# Design review: a minibinder against a MoaF-related domain-containing protein

The target is a MoaF-related domain-containing protein from Pseudomonadota.

Target sequence: MMIKIKRLATLAALLTASASWAADTPPFVGHTYLFQYDGFAAQDSFISTDTIRFVVTEGPLKGLTGEVNYQYREIRPGAYLIYWQEKDGGTVTHLDDFQQGVSHSNYTTPKLEFYTMSGSIKQLDHHQH

Starting binder sequence: SEEEKLLKKLKARLAKEEKMLADFDPDGSPKRKWRIILARIGTEYLIFELENDPDADEIKMVEETFEAMDEYLEEIEKQ

All structures and binding outcomes here are computed, not measured.

## The target's P60 loop and the charges around K111

The first design carries K31→R, A39→H and E44→D on binder helix 2. Set against the target, it shows a large predicted loss in affinity from the starting binder, which remains the reference, meaning the best design so far. R31 gains a salt bridge to target D38, H39 presses against target P60, and D44 preserves the bridge to target K111. These contacts do not explain the loss, though histidine may be too bulky at position 39.

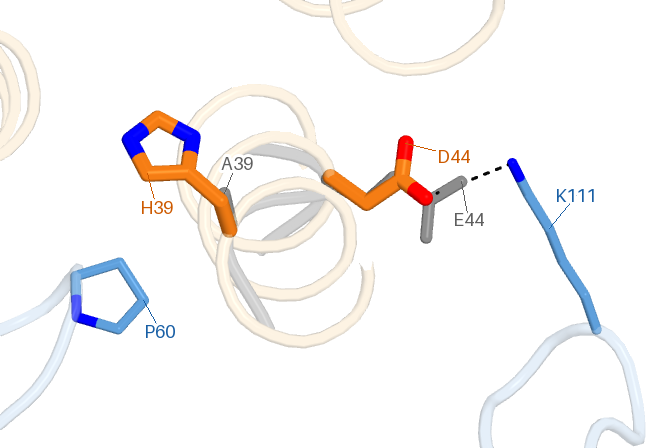
E44→D and A39→H beside target P60 and K111, with old side chains gray, new ones orange and target residues blue. Only one of the repeated predictions is pictured each time, with dashes for its possible hydrogen bonds; the text goes by what most predictions agree on, which may be fewer bonds.

E49→Q on helix 2, with T65→V and Y72→F on helix 3, is a predicted gain for binding. Binder T65 touches only target L61, whereas valine also reaches G63 and L64. Trading a hydroxyl for a methyl plausibly suits these leucines, although no mutation is tested alone. F72 still lies against target G59 and P60, and the salt bridges from binder E49 and E58 to target K87 disappear. This design becomes the reference.

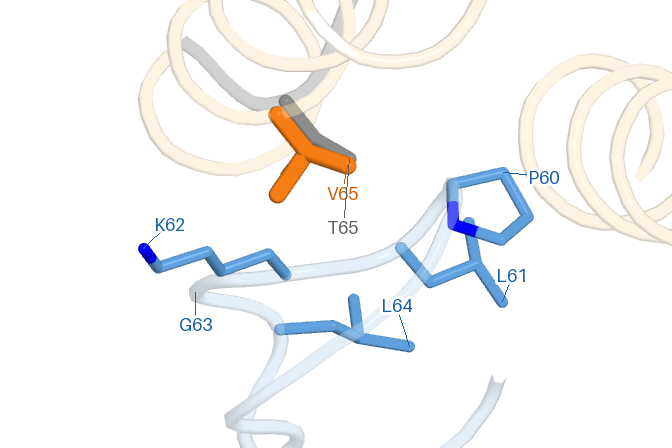
Binder T65→V beside target P60, L61, K62, G63 and L64.

If A39→R and R40→Q on helix 2 and M61→I on helix 3 were made, binding would probably be severely compromised. The binder adopts a different pose, with position 61 leaving target L64 and T65 for R76. Q40 lacks the arginine's links to target E113 and Y115, and R39 finds no stable partner. Which mutation drives the shift is unclear.

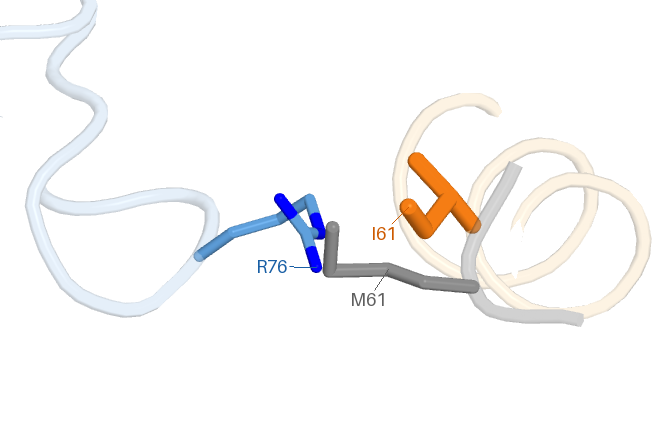
M61→I near target R76, with the old binder laid onto the new pose.

With R35→Q, E44→K and F48→L on helix 2, affinity probably sinks far below the reference. Q35 loses a salt bridge to target D38, and position 44 switches its bridge from target K111 to E113. The ring of F48 rests on target K87 and D88, whereas leucine meets P110 instead. Losing two separate holds may outweigh the new charge pair.

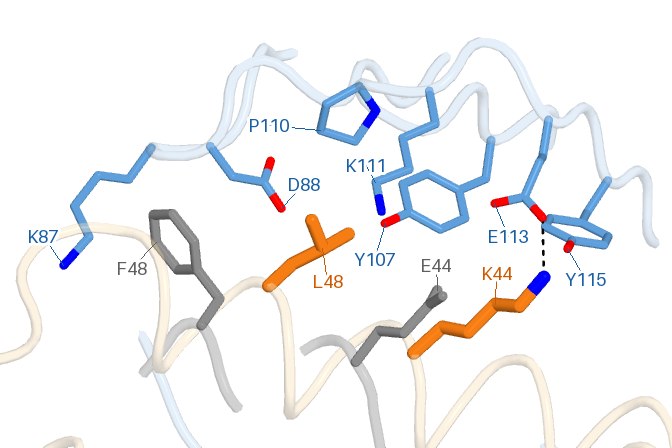
F48→L and E44→K among target K87, D88, P110, K111 and E113.

Engagement of the target by the design combining E44→K with helix 3 mutations M61→Y and M69→Q is predicted to wane sharply. K44 again pairs with target E113, Y61 adds hydrogen bonds to target G63 and T65, and Q69 stays against target P60. Binder V65 loses touch with target G63. A polar glutamine may cover the proline less well than methionine, but the contacts give no clear cause.

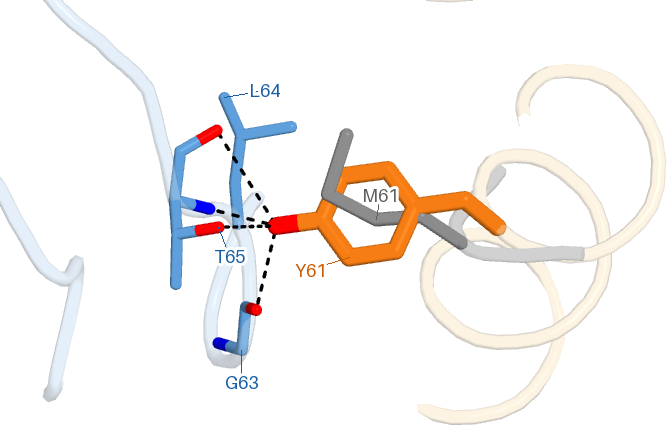
M61→Y beside target G63, L64 and T65.

## The target's E86 to D88 stretch and its leucines L61 and L64

If E17→Q on helix 1 and Y45→K and Q49→I on helix 2 are applied, binding is expected to go up. Where Y45 leans on target L64, lysine forms salt bridges with target E86 and D88 and a hydrogen bond with Y107. I49 only grazes target L64, and position 17 has no lasting contact before or after. A positive charge between two acids is the likeliest explanation, though it is not isolated. All three mutations pass into the new reference.

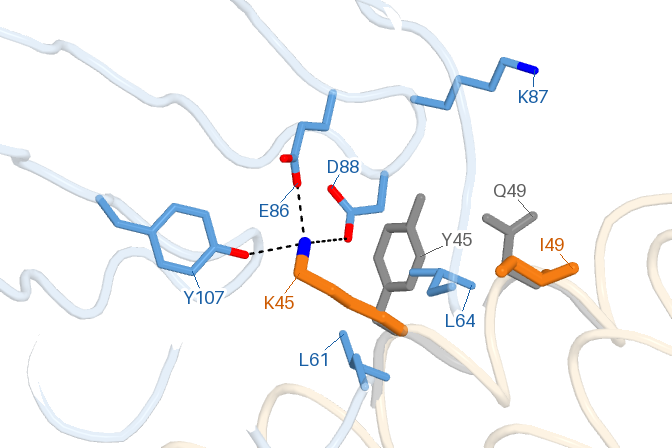
Y45→K and Q49→I among target L64, E86, K87, D88 and Y107.

The design with L38→Q on helix 2 and M61→Y and V65→W on helix 3 shows a loss in computed affinity. Each new side chain hydrogen bonds to the target backbone: Q38 at D38 and G39, Y61 at L61 and K62, and W65 at P60. However, the valine's packing against target L61, G63 and L64 is gone. Hydrogen bonds carry a cost in displaced water and may not repay that nonpolar fit.

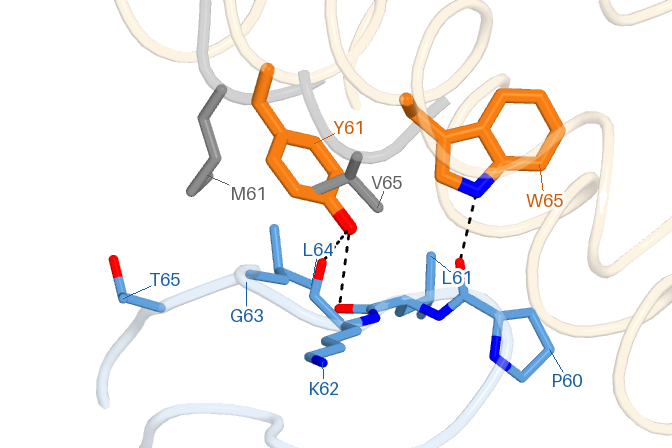
M61→Y and V65→W along the target segment from P60 to T65.

G42→S and L46→Y on helix 2, together with F72→M, amount to a large predicted loss for binding. S42 gains contact with target P60 and L61, while Y46 and M72 keep their predecessors' partners. On helix 3, though, V65 comes away from target L61 and L64, and M61 from target T65. Extra bulk on helix 2 may be propping its neighbour off the surface.

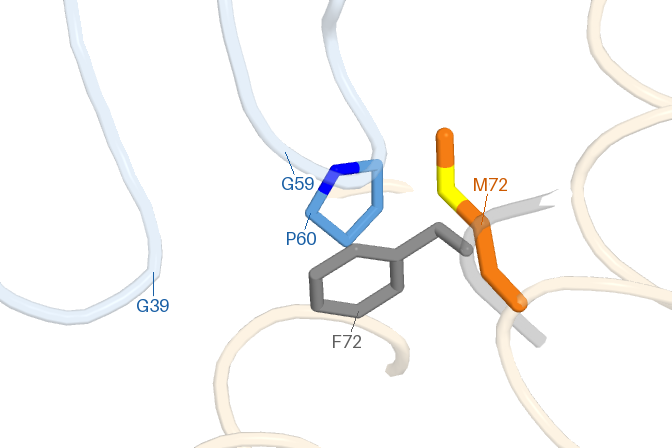
F72→M beside target G39, G59 and P60.

If R40→E, E44→N and F48→Y were made on helix 2, binding would probably be about the same. Position 40 gives up its bonds to target E113 and Y115 and sets a negative charge near E113, while N44 loses the bridge to target K111. Y48 keeps the ring packing and adds a hydrogen bond to the backbone of target K87. Either those bridges matter little or other changes offset their loss. The reference is kept.

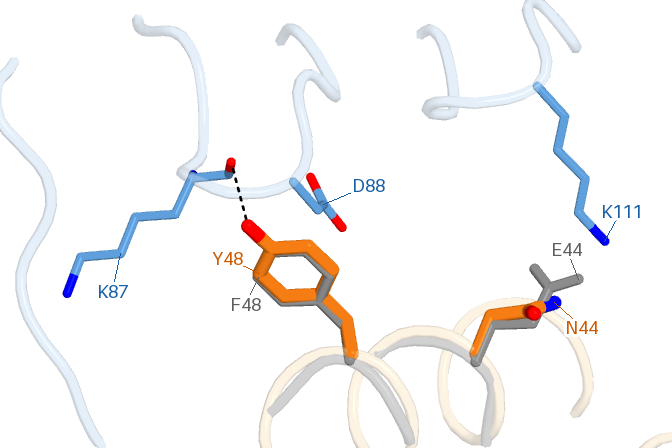
F48→Y and E44→N beside target K87, D88 and K111.

## The target's D38 and G39 and the K87 loop

The affinity of the W34→Y, L38→I and F48→K design probably falls below the reference. All three helix 2 positions lose packing. Y34 retains the hydrogen bond to the backbone of target D38, but not the tryptophan's broad contact with target D38, Y115 and M117. I38 loses target G39, and K48 only brushes target D88. Less buried surface is a reasonable explanation.

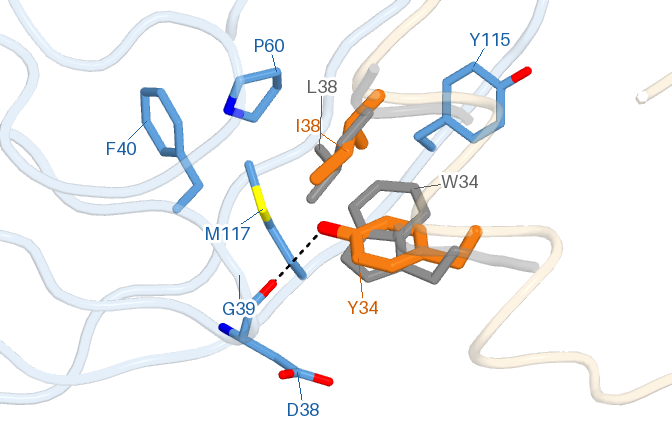
W34→Y and L38→I among target D38, G39, P60, Y115 and M117.

With L46→V, F48→K and F72→N, modelled engagement of the target weakens greatly. The shorter V46 scarcely reaches target L61, and K48 again fails to replace the ring on target K87 and D88. On helix 3, N72 keeps target P60 but loses G59, and M69 slips off that proline. Nonpolar cover thins in several places, so the cost may be shared.

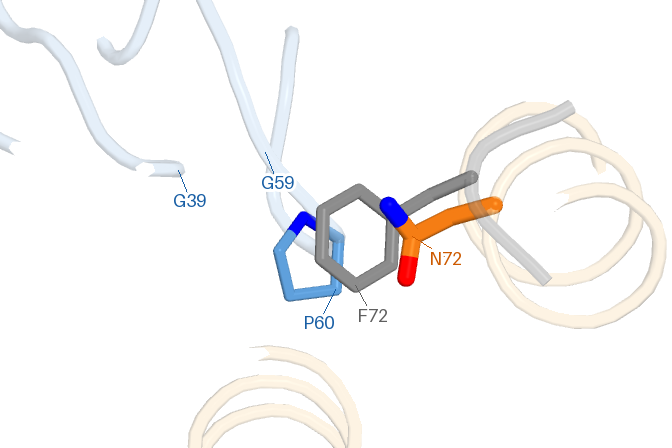
F72→N beside target G39, G59 and P60.

If R35→E, R40→H and F48→Y are applied to helix 2, predicted binding goes down steeply. Neither E35 nor H40 holds a target partner, and binder W34 loses its packing against target D38. Y48 makes the same contacts as in the earlier neutral design, which also does without the R40 bonds. Suspicion therefore falls on position 35, where an acid replaces the arginine that pairs with target D38.

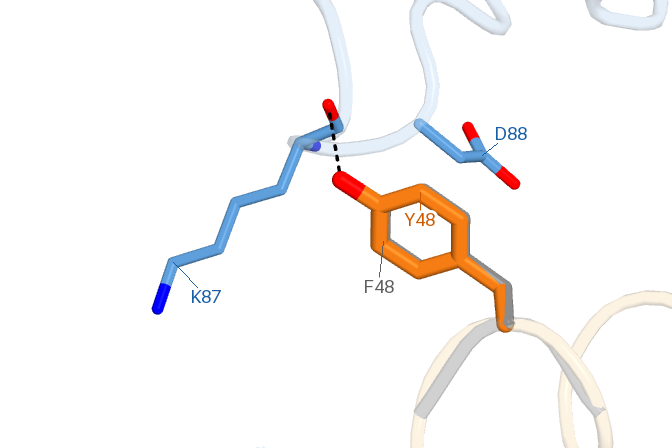
F48→Y beside target K87 and D88.

The design carrying R40→K, M61→G and F72→N, assessed against the target, shows a large loss in predicted affinity. K40 keeps the bridge to target E113 but not the hydrogen bond to Y115. Helix 3 seems the likelier cause: glycine leaves nothing to rest on target L64 and T65 and may destabilize the helix, while N72 hardly meets target G59 and P60. A new bridge from binder E18 to target K111 does not make up the difference.

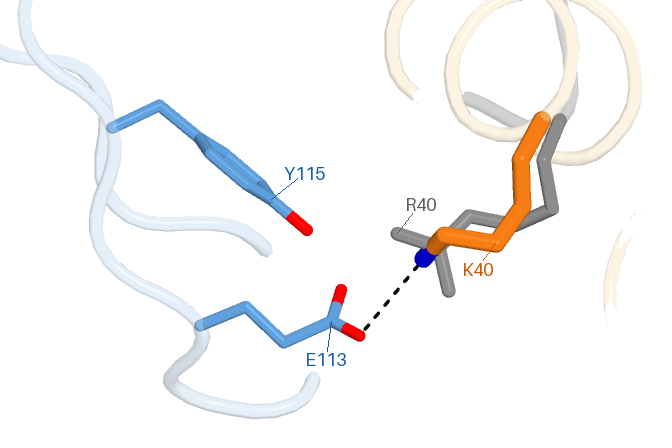
R40→K beside target E113 and Y115.

R35→V, K45→R and F48→I on helix 2 are together a large computed loss for binding. V35 cannot form the bridge to target D38, and binder W34 and L38 lose packing on target D38 and G39 respectively. R45 pairs with target E86 but misses D88 and Y107, suggesting that shape matters here as well as charge. I48 keeps target D88 but loses K87.

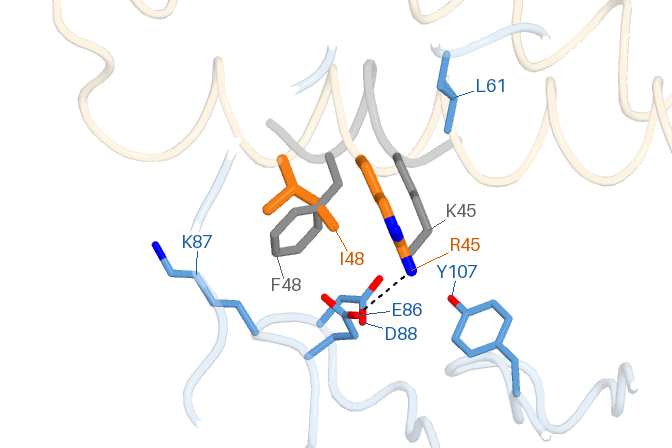
K45→R and F48→I among target L61, E86, K87, D88 and Y107.

## The nonpolar surface around target P60 and L61

If K31→N and L46→N on helix 2 and A68→V on helix 3 were made, binding would probably be compromised. Positions 31 and 68 make only glancing contact before and after. The clearest change is at position 46, where leucine sits against target L61 and asparagine merely skims it. This suggests that the leucine pairing contributes.

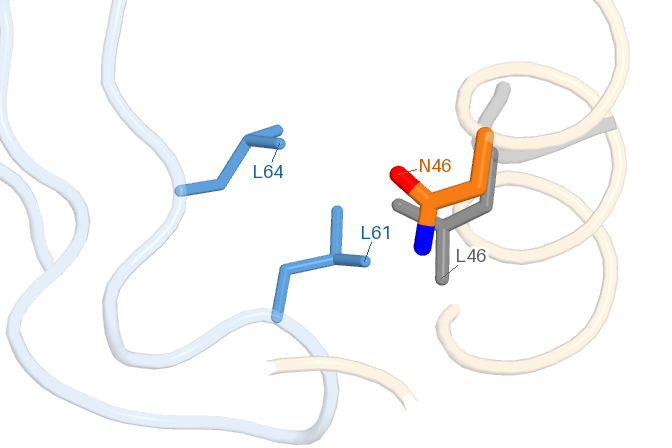
L46→N beside target L61 and L64.

With R35→F, L38→R and I41→V on helix 2, affinity probably drops below the reference. F35 trades the salt bridge for packing on target D38 and G39, and R38 stretches across target F40, P60 and M117. The smaller V41 keeps target Y107 but loses Y115, and binder W34 no longer rests on target D38. The new contacts apparently do not compensate for the old.

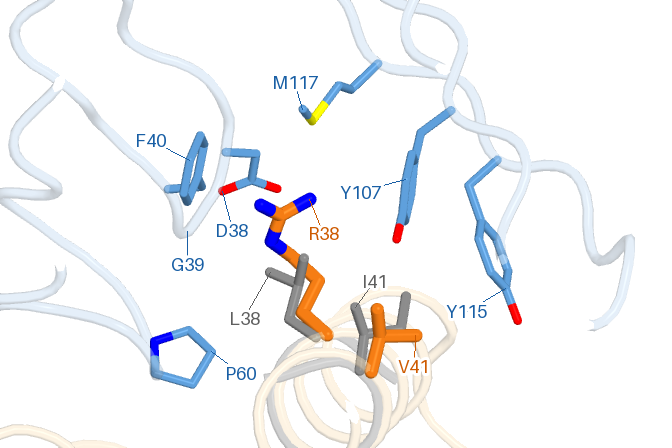
L38→R and I41→V among target F40, P60, Y107, Y115 and M117.

Engagement by the L38→I, V65→M and M69→F design is predicted to fall off sharply. I38 and F69 keep the same target partners, M65 loses target G63, and binder M61 loses target T65. Such modest changes do not explain so large a drop. Since all three replacements are nonpolar, side-chain shape may matter around this loop.

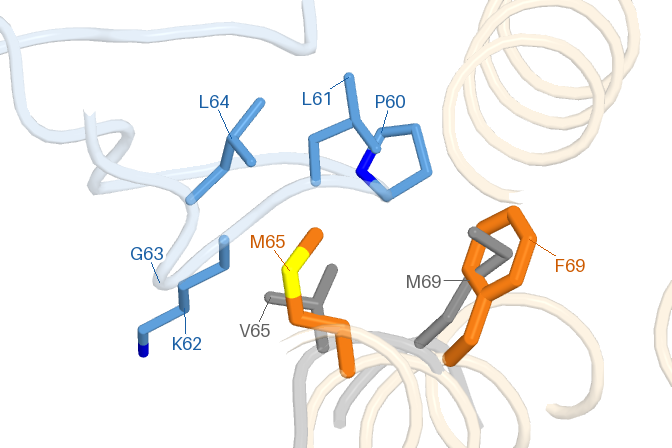
V65→M and M69→F along the target segment from P60 to L64.

If L38→K, R40→K and A68→K are applied, binding is expected to go far down. K38 hydrogen bonds to the backbone of target D38, while binder W34 and R35 lose their holds on that residue. K40 drops the hydrogen bond to target Y115, and K68 stays at the fringe near target K62. The lysine at position 38 may displace a more valuable arrangement than it supplies.

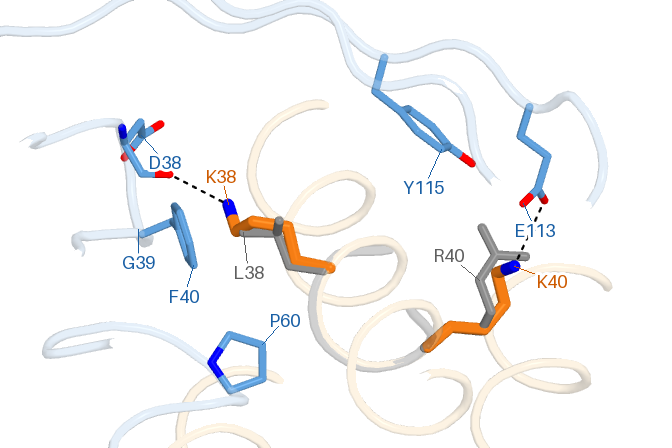
L38→K and R40→K among target D38, G39, P60, E113 and Y115.

The design with G42→K, L46→K and V65→A shows a large loss in modelled affinity. It cannot be placed reliably on the target, so its contacts are unknown. In the reference, all three positions lie near target L61. Bringing two charges to that leucine while trimming the valine plausibly spoils the nonpolar patch.

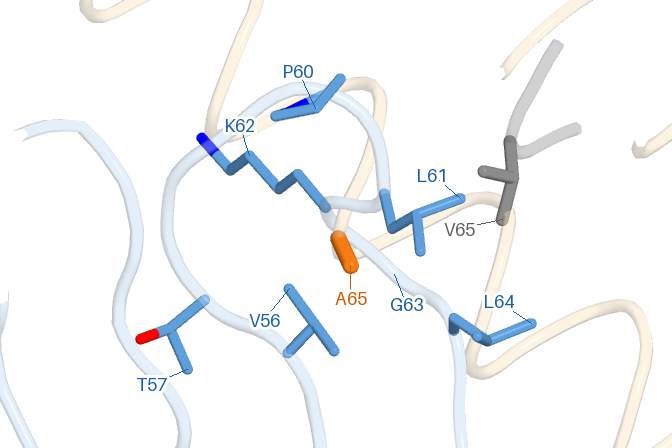
V65→A near target P60, L61, G63 and L64, with the variant laid onto the earlier design's pose.

## The interface as a whole

The best design is the reference established by E17→Q, Y45→K and Q49→I, which also inherits T65→V and Y72→F. It is predicted to bind far better than the starting binder, and its interface is modelled with confidence.

Final binder sequence: SEEEKLLKKLKARLAKQEKMLADFDPDGSPKRKWRIILARIGTEKLIFILENDPDADEIKMVEEVFEAMDEFLEEIEKQ

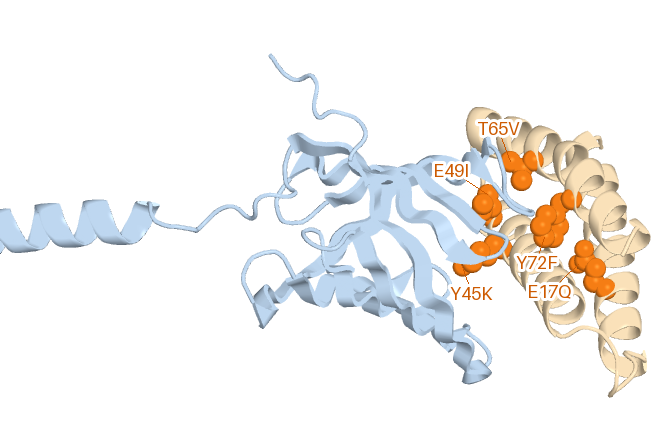
The whole final complex, with the target pale blue, the binder pale orange and side chains that differ from the start as orange spheres.

Because mutations always come in groups, preferences at single positions are inferences. On binder helix 2, the predictions favor tryptophan at 34 and arginine at 35 around target D38, with isoleucines at 37 and 41 against the target's tyrosines. They favor lysine at 45 to join target E86, D88 and Y107, and an aromatic ring at 48 over target K87 and D88. The salt bridges of binder R40 and E44 look more negotiable, although both designs with lysine at 44 fare much worse.

Along the target segment from G59 to T65, the predictions favor closely fitted nonpolar side chains: binder L38 and L46 on helix 2, and M61, V65, M69 and F72 on helix 3. They argue against making these positions polar or reshaping them, against enlarging binder A39 or G42, and against giving up existing packing for extra hydrogen bonds.